Designing a minibinder for a Bet v I/major latex protein

How can a small protein grip a surface that is partly oily and partly charged? This site, on a Bet v I/major latex protein domain-containing protein from Cyperoideae, is largely helical, with hydrophobic side chains and glycines set among lysines and glutamates. A binder must cover the nonpolar parts without stranding the charges.

Target sequence: MSSTMISEITTVIPASRLFKAAIIDWHNLAPKIAADKVVSAQTVEGDGGIGSVRQLNFGPAMPFSFEQRRLEFEDVKNCEIKSSVVAGGGLGVFFDSATYHIKIEPSGTGSLARMVLTFTPVPGANSAEHEKLIKGAFFGVMKGCEAFLLANPDAYN

Starting binder, 66 residues: MTAREYLESLSKEELKELKEYIEEQMKEYEEFYEENGDFFASFFADYFIEKYEKILEIIEEILGER

This is the structural model for those sequences.
């Protein structure tokens, strides 16, 4: 039986700029602002476009050593992405399948980032722990990017 | 352009609004951390708290509050 989790974060950063940092270039930015948590990233299948698989490698403090996501849909103009976990991370631990749908919309002079996670829980898995982990991850990425962009006005314009 | 140059380009009202926003975000982080102890809250916290504090210092200097 599939489950859905929704998380929303408001920022003072315009949608397109936040999307560039937090979504499009996150695999390069994360090692720069949280090197002890995200060590490196690489494309393991494809050229970076739709259908490609990207791997993030995590540091020893992280609950998993890596995660791979396949890019299912990307609309840069509308700041929208869909991706599925295909290896690592919570796969086999918290869920048997998981798909992220992230869209960033204008909100005043800033933006509202919405994440919809659709997943099939592993029977007996601690769903509350899983949801806390993912909600915290989304919050941390969005606020980390916001802080970076406020401190670096020329980045990702 | 530096963070300071950008902030100096904002109006006094915009600076006050941004200051209040950042203070609220740091407060939300504290509440989230107390409730969850979430490793992702700590994951980026060193970074974004440090940067928020630096931005607040600059805003307060521009507004004459330091």

All structures and outcomes here come from computer prediction, and none is measured. Each trial swaps binder residues in the template, the best design up to that point, and is compared with it.

Trial 1. What does p.Ser42Leu/p.Phe44Gly do? In the binder's central loop, Ser42 grazes target Lys37, and Phe44 lies against target Trp26, Ala34, Gly140 and Val141. Result: Predicted affinity is about unchanged, and the template stays. Leu42 meets target Gly136, while Gly44 only brushes target Ile33 and Ala34. The leucine may offset the missing ring, but neither swap is tested alone.

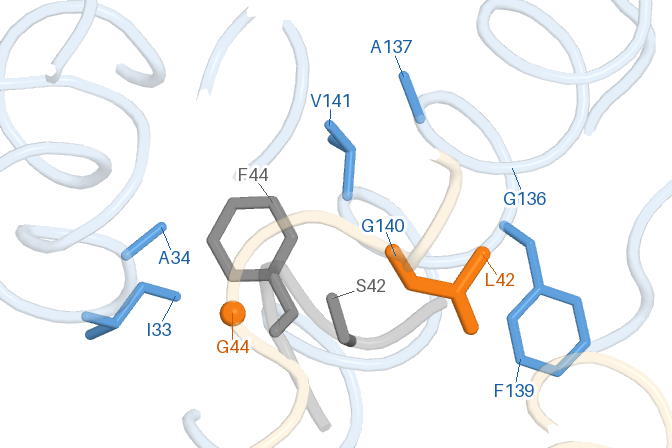
The p.Ser42Leu/p.Phe44Gly site near target Ile33, Ala34, Gly136 and Gly140, with old side chains gray, new ones orange and target residues blue. Each close-up shows one of several predicted models, with close polar atoms joined by dashes; the description keeps to bonds found in a majority of the models.

Trial 2. How does p.Tyr29Ser/p.Phe43Leu fare? Tyr29 in helix 2 touches target Phe139, while loop residue Phe43 touches target Met62 and hydrogen-bonds through its backbone to target Lys37. Result: The pair performs much like the template in silico and is not kept. Ser29 still reaches Phe139, and Leu43 keeps the backbone bond but leaves Met62. Binder Phe32 and Tyr33 join in at Phe139, perhaps compensating for the smaller side chains.

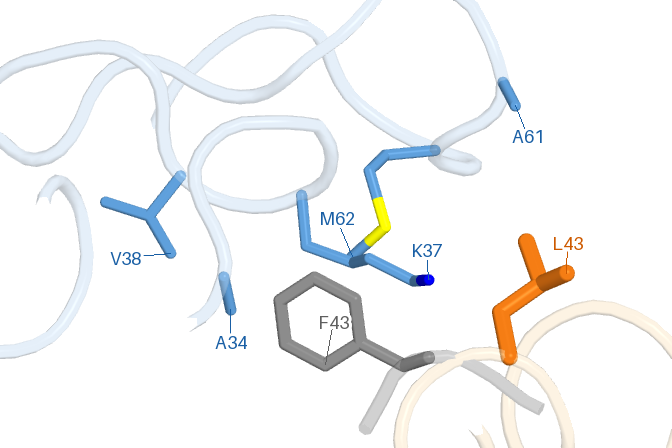
The p.Phe43Leu swap beside target Lys37, Val38 and Met62.

Trial 3. What about p.Tyr29Leu alone, replacing the ring that rests on target Phe139? Result: The modelled interaction gets weaker, so Tyr29 stays. Leucine also touches Phe139, and the contacts do not explain the drop. Size is an incomplete answer, since the smaller serine is tolerated in trial 2, albeit with a second swap.

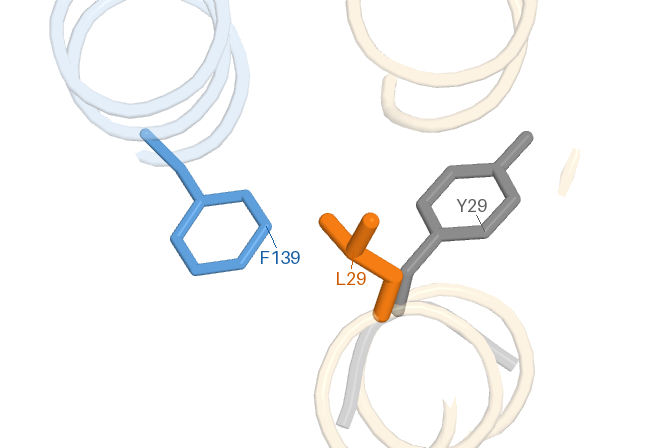
The p.Tyr29Leu swap beside target Phe139.

Trial 4. What follows from p.Phe40Asn, at a loop residue covering target Leu133 and Gly136? Result: Predicted binding holds roughly steady, and the template is unchanged. Asn40 retains Leu133 and gives up Gly136, suggesting that an aromatic ring is not essential here.

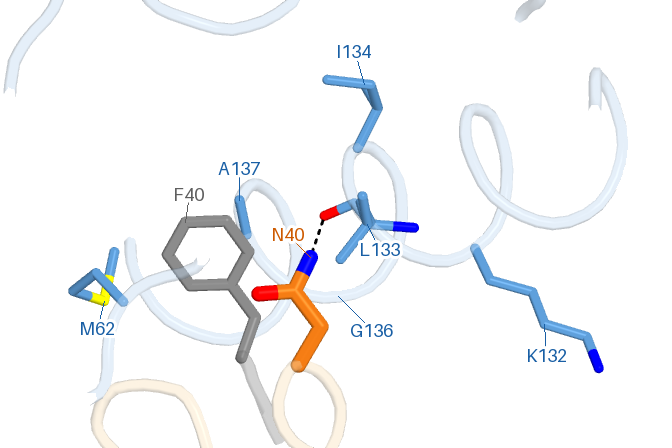
The p.Phe40Asn swap near target Lys132, Leu133 and Gly136.

Trial 5. How does the binder respond to p.Tyr21Lys? Tyr21 in helix 2 contacts target Val12 and Glu146, and hydrogen-bonds to target Lys143, Glu146 and the backbone of Thr10. Result: Predicted affinity decreases sharply, and the swap is dropped. Lys21 keeps only Val12. New contacts elsewhere, including a salt bridge from binder Glu28 to Lys143, apparently cannot replace a rigid ring that both packs and positions a hydroxyl among polar partners.

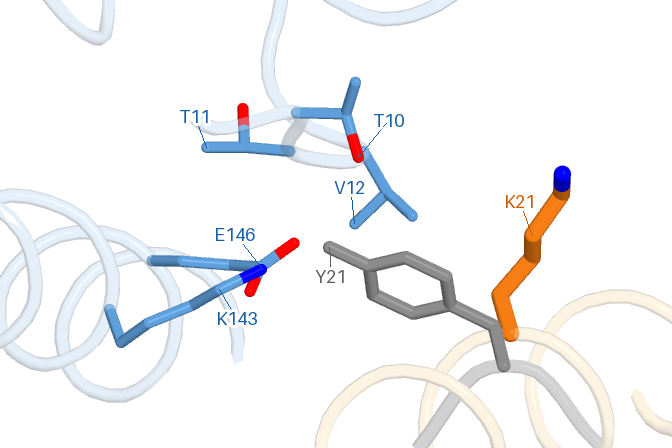
The p.Tyr21Lys swap amid target Thr10, Val12, Lys143 and Glu146.

Trial 6. What comes of p.Thr2Leu/p.Tyr52Arg? Thr2, near the binder's N-terminus, skims target Pro153, while Tyr52 in helix 3 hydrogen-bonds to target Glu146 and touches Ala147. Result: The pair underperforms badly in silico and is discarded. Leu2 remains peripheral. Arg52 forms a salt bridge with Glu146 and bonds to the backbone of target Lys143, but sits near that lysine's positive charge. Binder Phe48 and Lys51 also lose contacts. Repulsion is plausible, though the swaps are not separated.

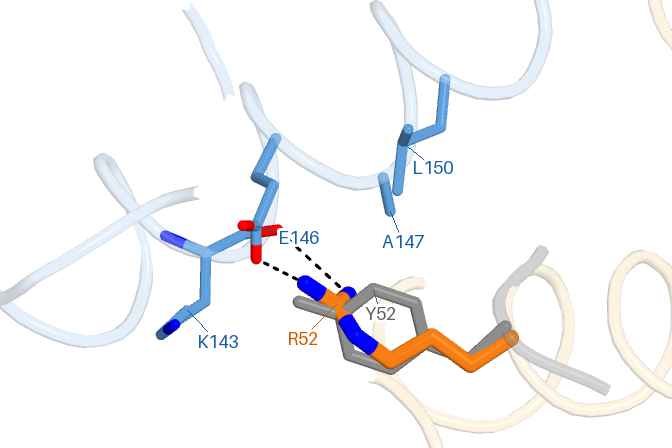
The p.Tyr52Arg swap near target Lys143, Glu146 and Ala147.

Trial 7. What happens with p.Gln25Thr, where the helix 2 glutamine hydrogen-bonds to target Lys143? Result: The modelled interaction gets stronger, and this design becomes the template. Thr25 rests against Lys143 without the hydrogen bond. A short, neutral side chain may fit this lysine better and lose less freedom on binding than a flexible glutamine.

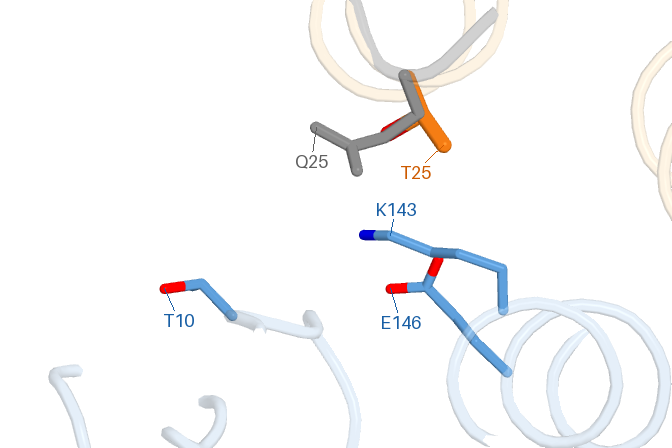
The p.Gln25Thr swap near target Thr10, Lys143 and Glu146.

Trial 8. How does p.Tyr29Phe/p.Phe40Leu compare? In the template, Tyr29 touches target Phe139 and Phe40 touches target Leu133. Result: The combination is expected to reduce affinity and is set aside. Both new residues keep those partners, so the contacts offer no explanation, and neither swap can be singled out.

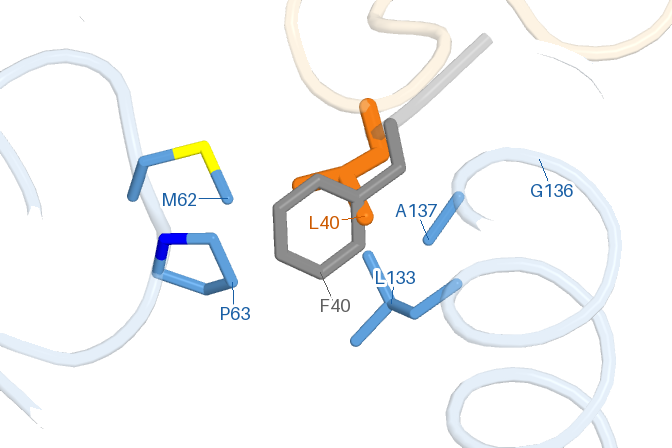
The p.Phe40Leu swap near target Met62, Pro63 and Leu133.

Trial 9. What is the effect of p.Ile55Trp, at a helix 3 residue that meets target Leu150? Result: It is predicted to diminish binding greatly, so Ile55 remains. Trp55 reaches both Leu150 and target Ala151, but binder Met1 loses target Pro153. The bulky indole may crowd this end of the interface.

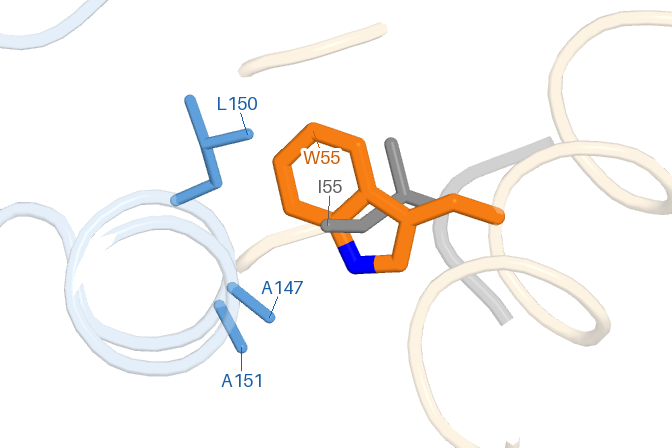
The p.Ile55Trp swap beside target Ala147, Leu150 and Ala151.

Trial 10. Where does p.Phe39Leu/p.Tyr52Phe lead? Loop residue Phe39 contacts target Leu133, and Tyr52 hydrogen-bonds to target Glu146 while touching Ala147. Result: Predicted affinity hardly moves, and the template stands. Leu39 only grazes target Glu129, while Phe52 lies against Glu146 and Ala147 without the hydrogen bond. The hydroxyl at 52 seems dispensable, at least in this pairing.

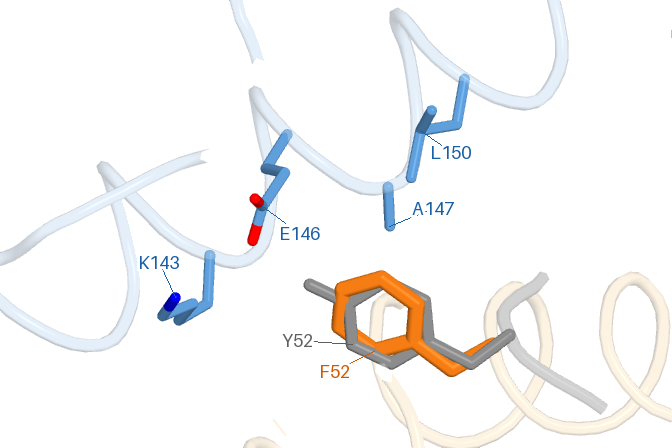
The p.Tyr52Phe swap near target Lys143, Glu146 and Ala147.

Trial 11. What does p.Asp38Glu bring, at a loop position with no lasting hold on the target? Result: The swap is expected to enhance affinity and joins the template. Glu38 has no regular partner either, although binder Tyr52 gains a hydrogen bond to the backbone of target Lys143. An indirect effect on loop shape is possible, but the contacts leave the cause open.

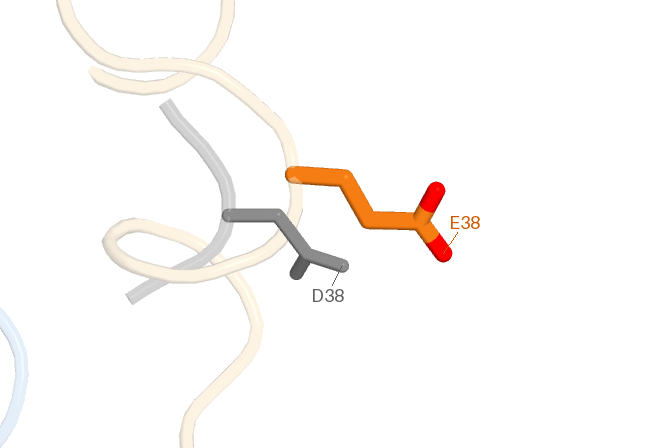
The p.Asp38Glu swap, with no target residue near enough to draw.

Trial 12. What about p.Thr25Arg, replacing the threonine that leans on target Lys143? Result: The modelled interaction gets much weaker, and Thr25 is retained. Arg25 brings its positive charge close to Lys143. Binder Glu28 and Tyr29 lose target Phe139, and Tyr52 loses its bond to the Lys143 backbone. Repulsion and extra length probably unsettle the neighborhood, consistent with threonine's advantage over glutamine.

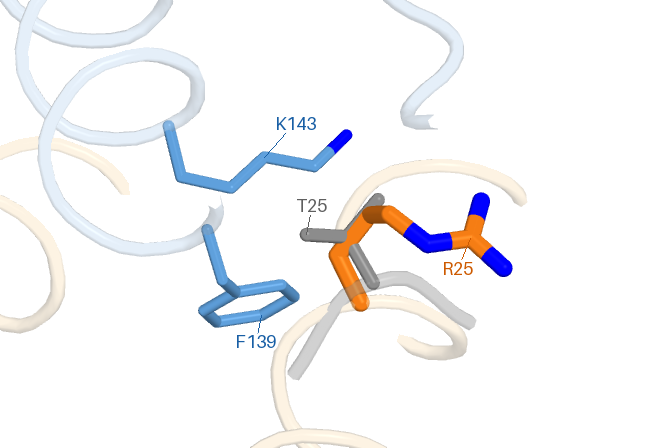
The p.Thr25Arg swap near target Phe139 and Lys143.

Trial 13. How does p.Ile55Phe do in place of the isoleucine against target Leu150? Result: It underperforms in silico and is not adopted. Like tryptophan, phenylalanine extends to target Ala151. The penalty is smaller with the smaller ring, which suggests limited room here.

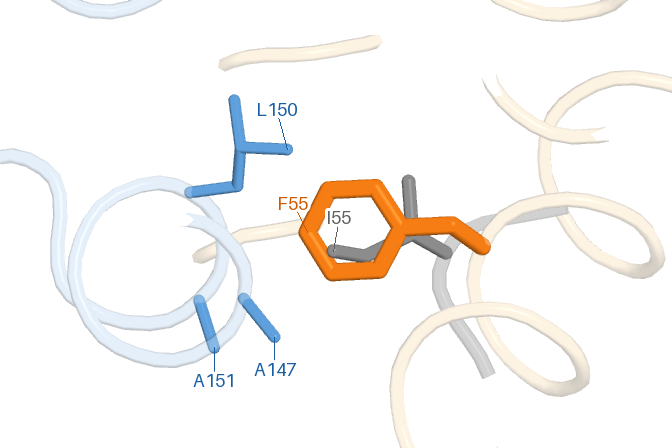
The p.Ile55Phe swap beside target Ala147, Leu150 and Ala151.

Trial 14. What does p.Thr2Phe/p.Phe32Glu change? Thr2 brushes target Pro153, and Phe32 in helix 2 covers target Gly136. Result: Predicted affinity decreases steeply, so the template stays. Phe2 is still marginal, while Glu32 trades Gly136 for a salt bridge with target Lys135. Binder Phe40 and Phe43 also lose contacts. Removing nonpolar cover may be the cost, but position 2 could contribute, since it also gains bulk in trial 6.

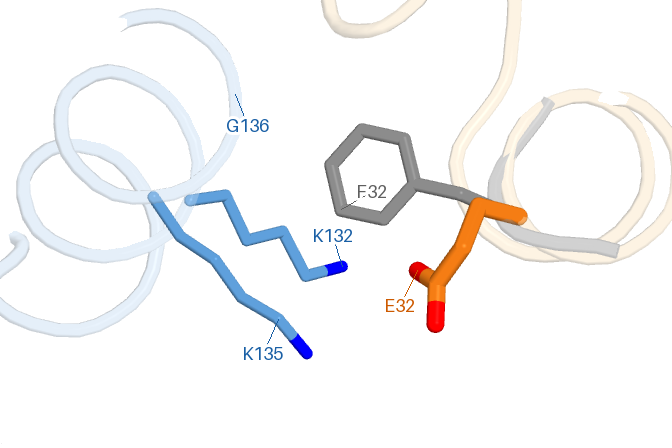
The p.Phe32Glu swap near target Lys132, Lys135 and Gly136.

Trial 15. What happens with p.Tyr6Trp/p.Phe39Lys? Tyr6 in helix 1 touches target Pro153, and Phe39 now rests on target Pro63. Result: The pair is predicted to boost binding, and both swaps enter the template. Trp6 spans target Leu150 and Pro153, Lys39 forms a salt bridge with target Glu129, and binder Phe44 adds target Ile33. Broader packing and charge pairing could each help, but their shares are unknown.

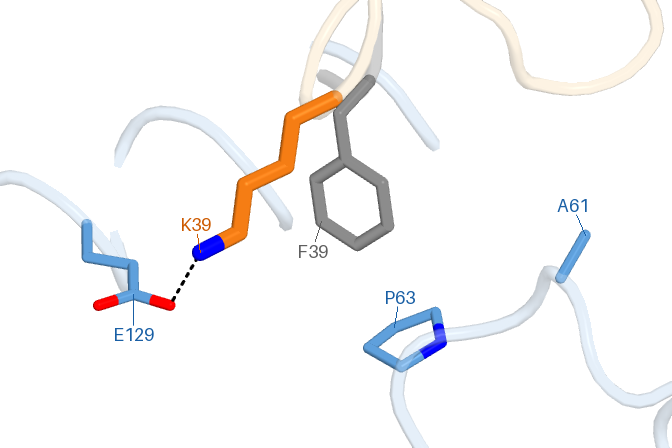
The p.Phe39Lys swap near target Ala61, Pro63 and Glu129.

Trial 16. What follows from p.Ala3Ile, at a helix 1 residue touching target Ala151? Result: The modelled interaction is about as strong as before, and Ala3 stays. Isoleucine finds no further partner, while binder Phe44 and Tyr52 shed some packing. The added bulk appears tolerated but unhelpful.

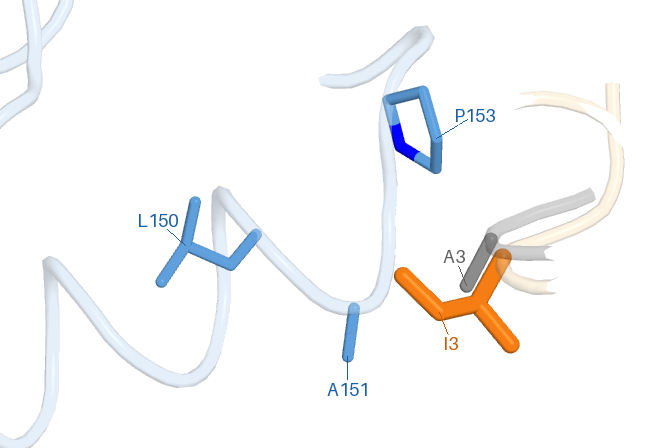
The p.Ala3Ile swap near target Leu150, Ala151 and Pro153.

Trial 17. How does p.Phe43Tyr fare? Phe43 now nestles among target Met62, Pro63, Leu133, Gly136 and Ala137. Result: Predicted affinity is essentially level, and the template is kept. Tyr43 holds these partners except Leu133, and binder Phe44 loses target Ile33. The hydroxyl gains no hydrogen bond, so it likely adds little in this nonpolar patch.

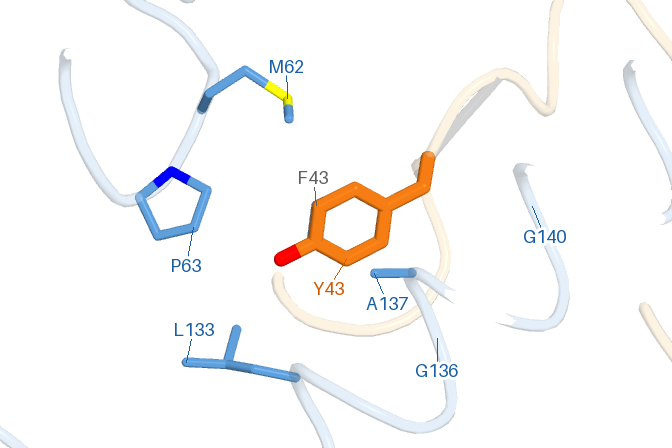
The p.Phe43Tyr swap amid target Met62, Pro63, Leu133, Gly136 and Ala137.

Which design comes out best? The template from trial 15, carrying p.Tyr6Trp/p.Gln25Thr/p.Asp38Glu/p.Phe39Lys, far outperforms the starting binder in silico, and its interface is predicted with confidence.

Final sequence: MTAREWLESLSKEELKELKEYIEETMKEYEEFYEENGEKFASFFADYFIEKYEKILEIIEEILGER

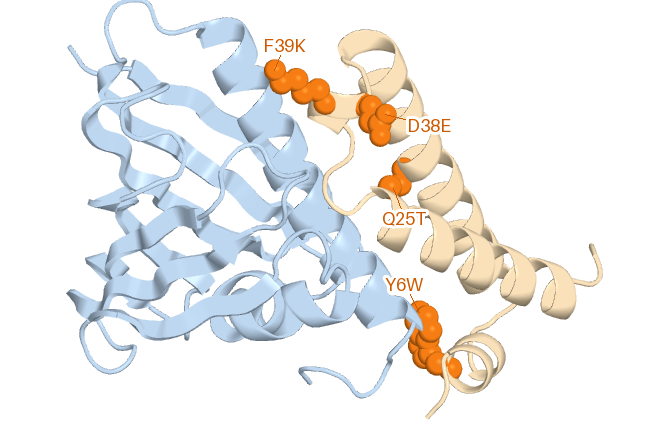
The final complex, with the target pale blue, the binder pale orange and side chains that differ from the start as orange spheres.

What does this target want from a binder? Around target Lys143 and Glu146, the predictions favor tyrosine at binder position 21, a short neutral threonine at 25 and an aromatic ring at 52. Binder Phe32, Phe43, Phe44, Tyr47 and Phe48 cover the nonpolar stretch, although Phe43 and Phe44 can each be replaced in a paired swap with little predicted change. Tyr29 is worth keeping against target Phe139, while positions 3 and 40 allow some variety. At the edges, the predictions favor Ile55 against target Leu150, and Trp6 together with Lys39, which pairs with target Glu129. They also prefer Glu38, for reasons that remain unclear.

The predictions argue against lysine at 21, arginine at 25 and aromatic bulk at 55. Arginine at 52, glutamate at 32 and large residues at 2 are suspect, though tried only in pairs. A new salt bridge is no guarantee of better predicted binding, especially when it displaces a ring or brings a positive charge near target Lys143.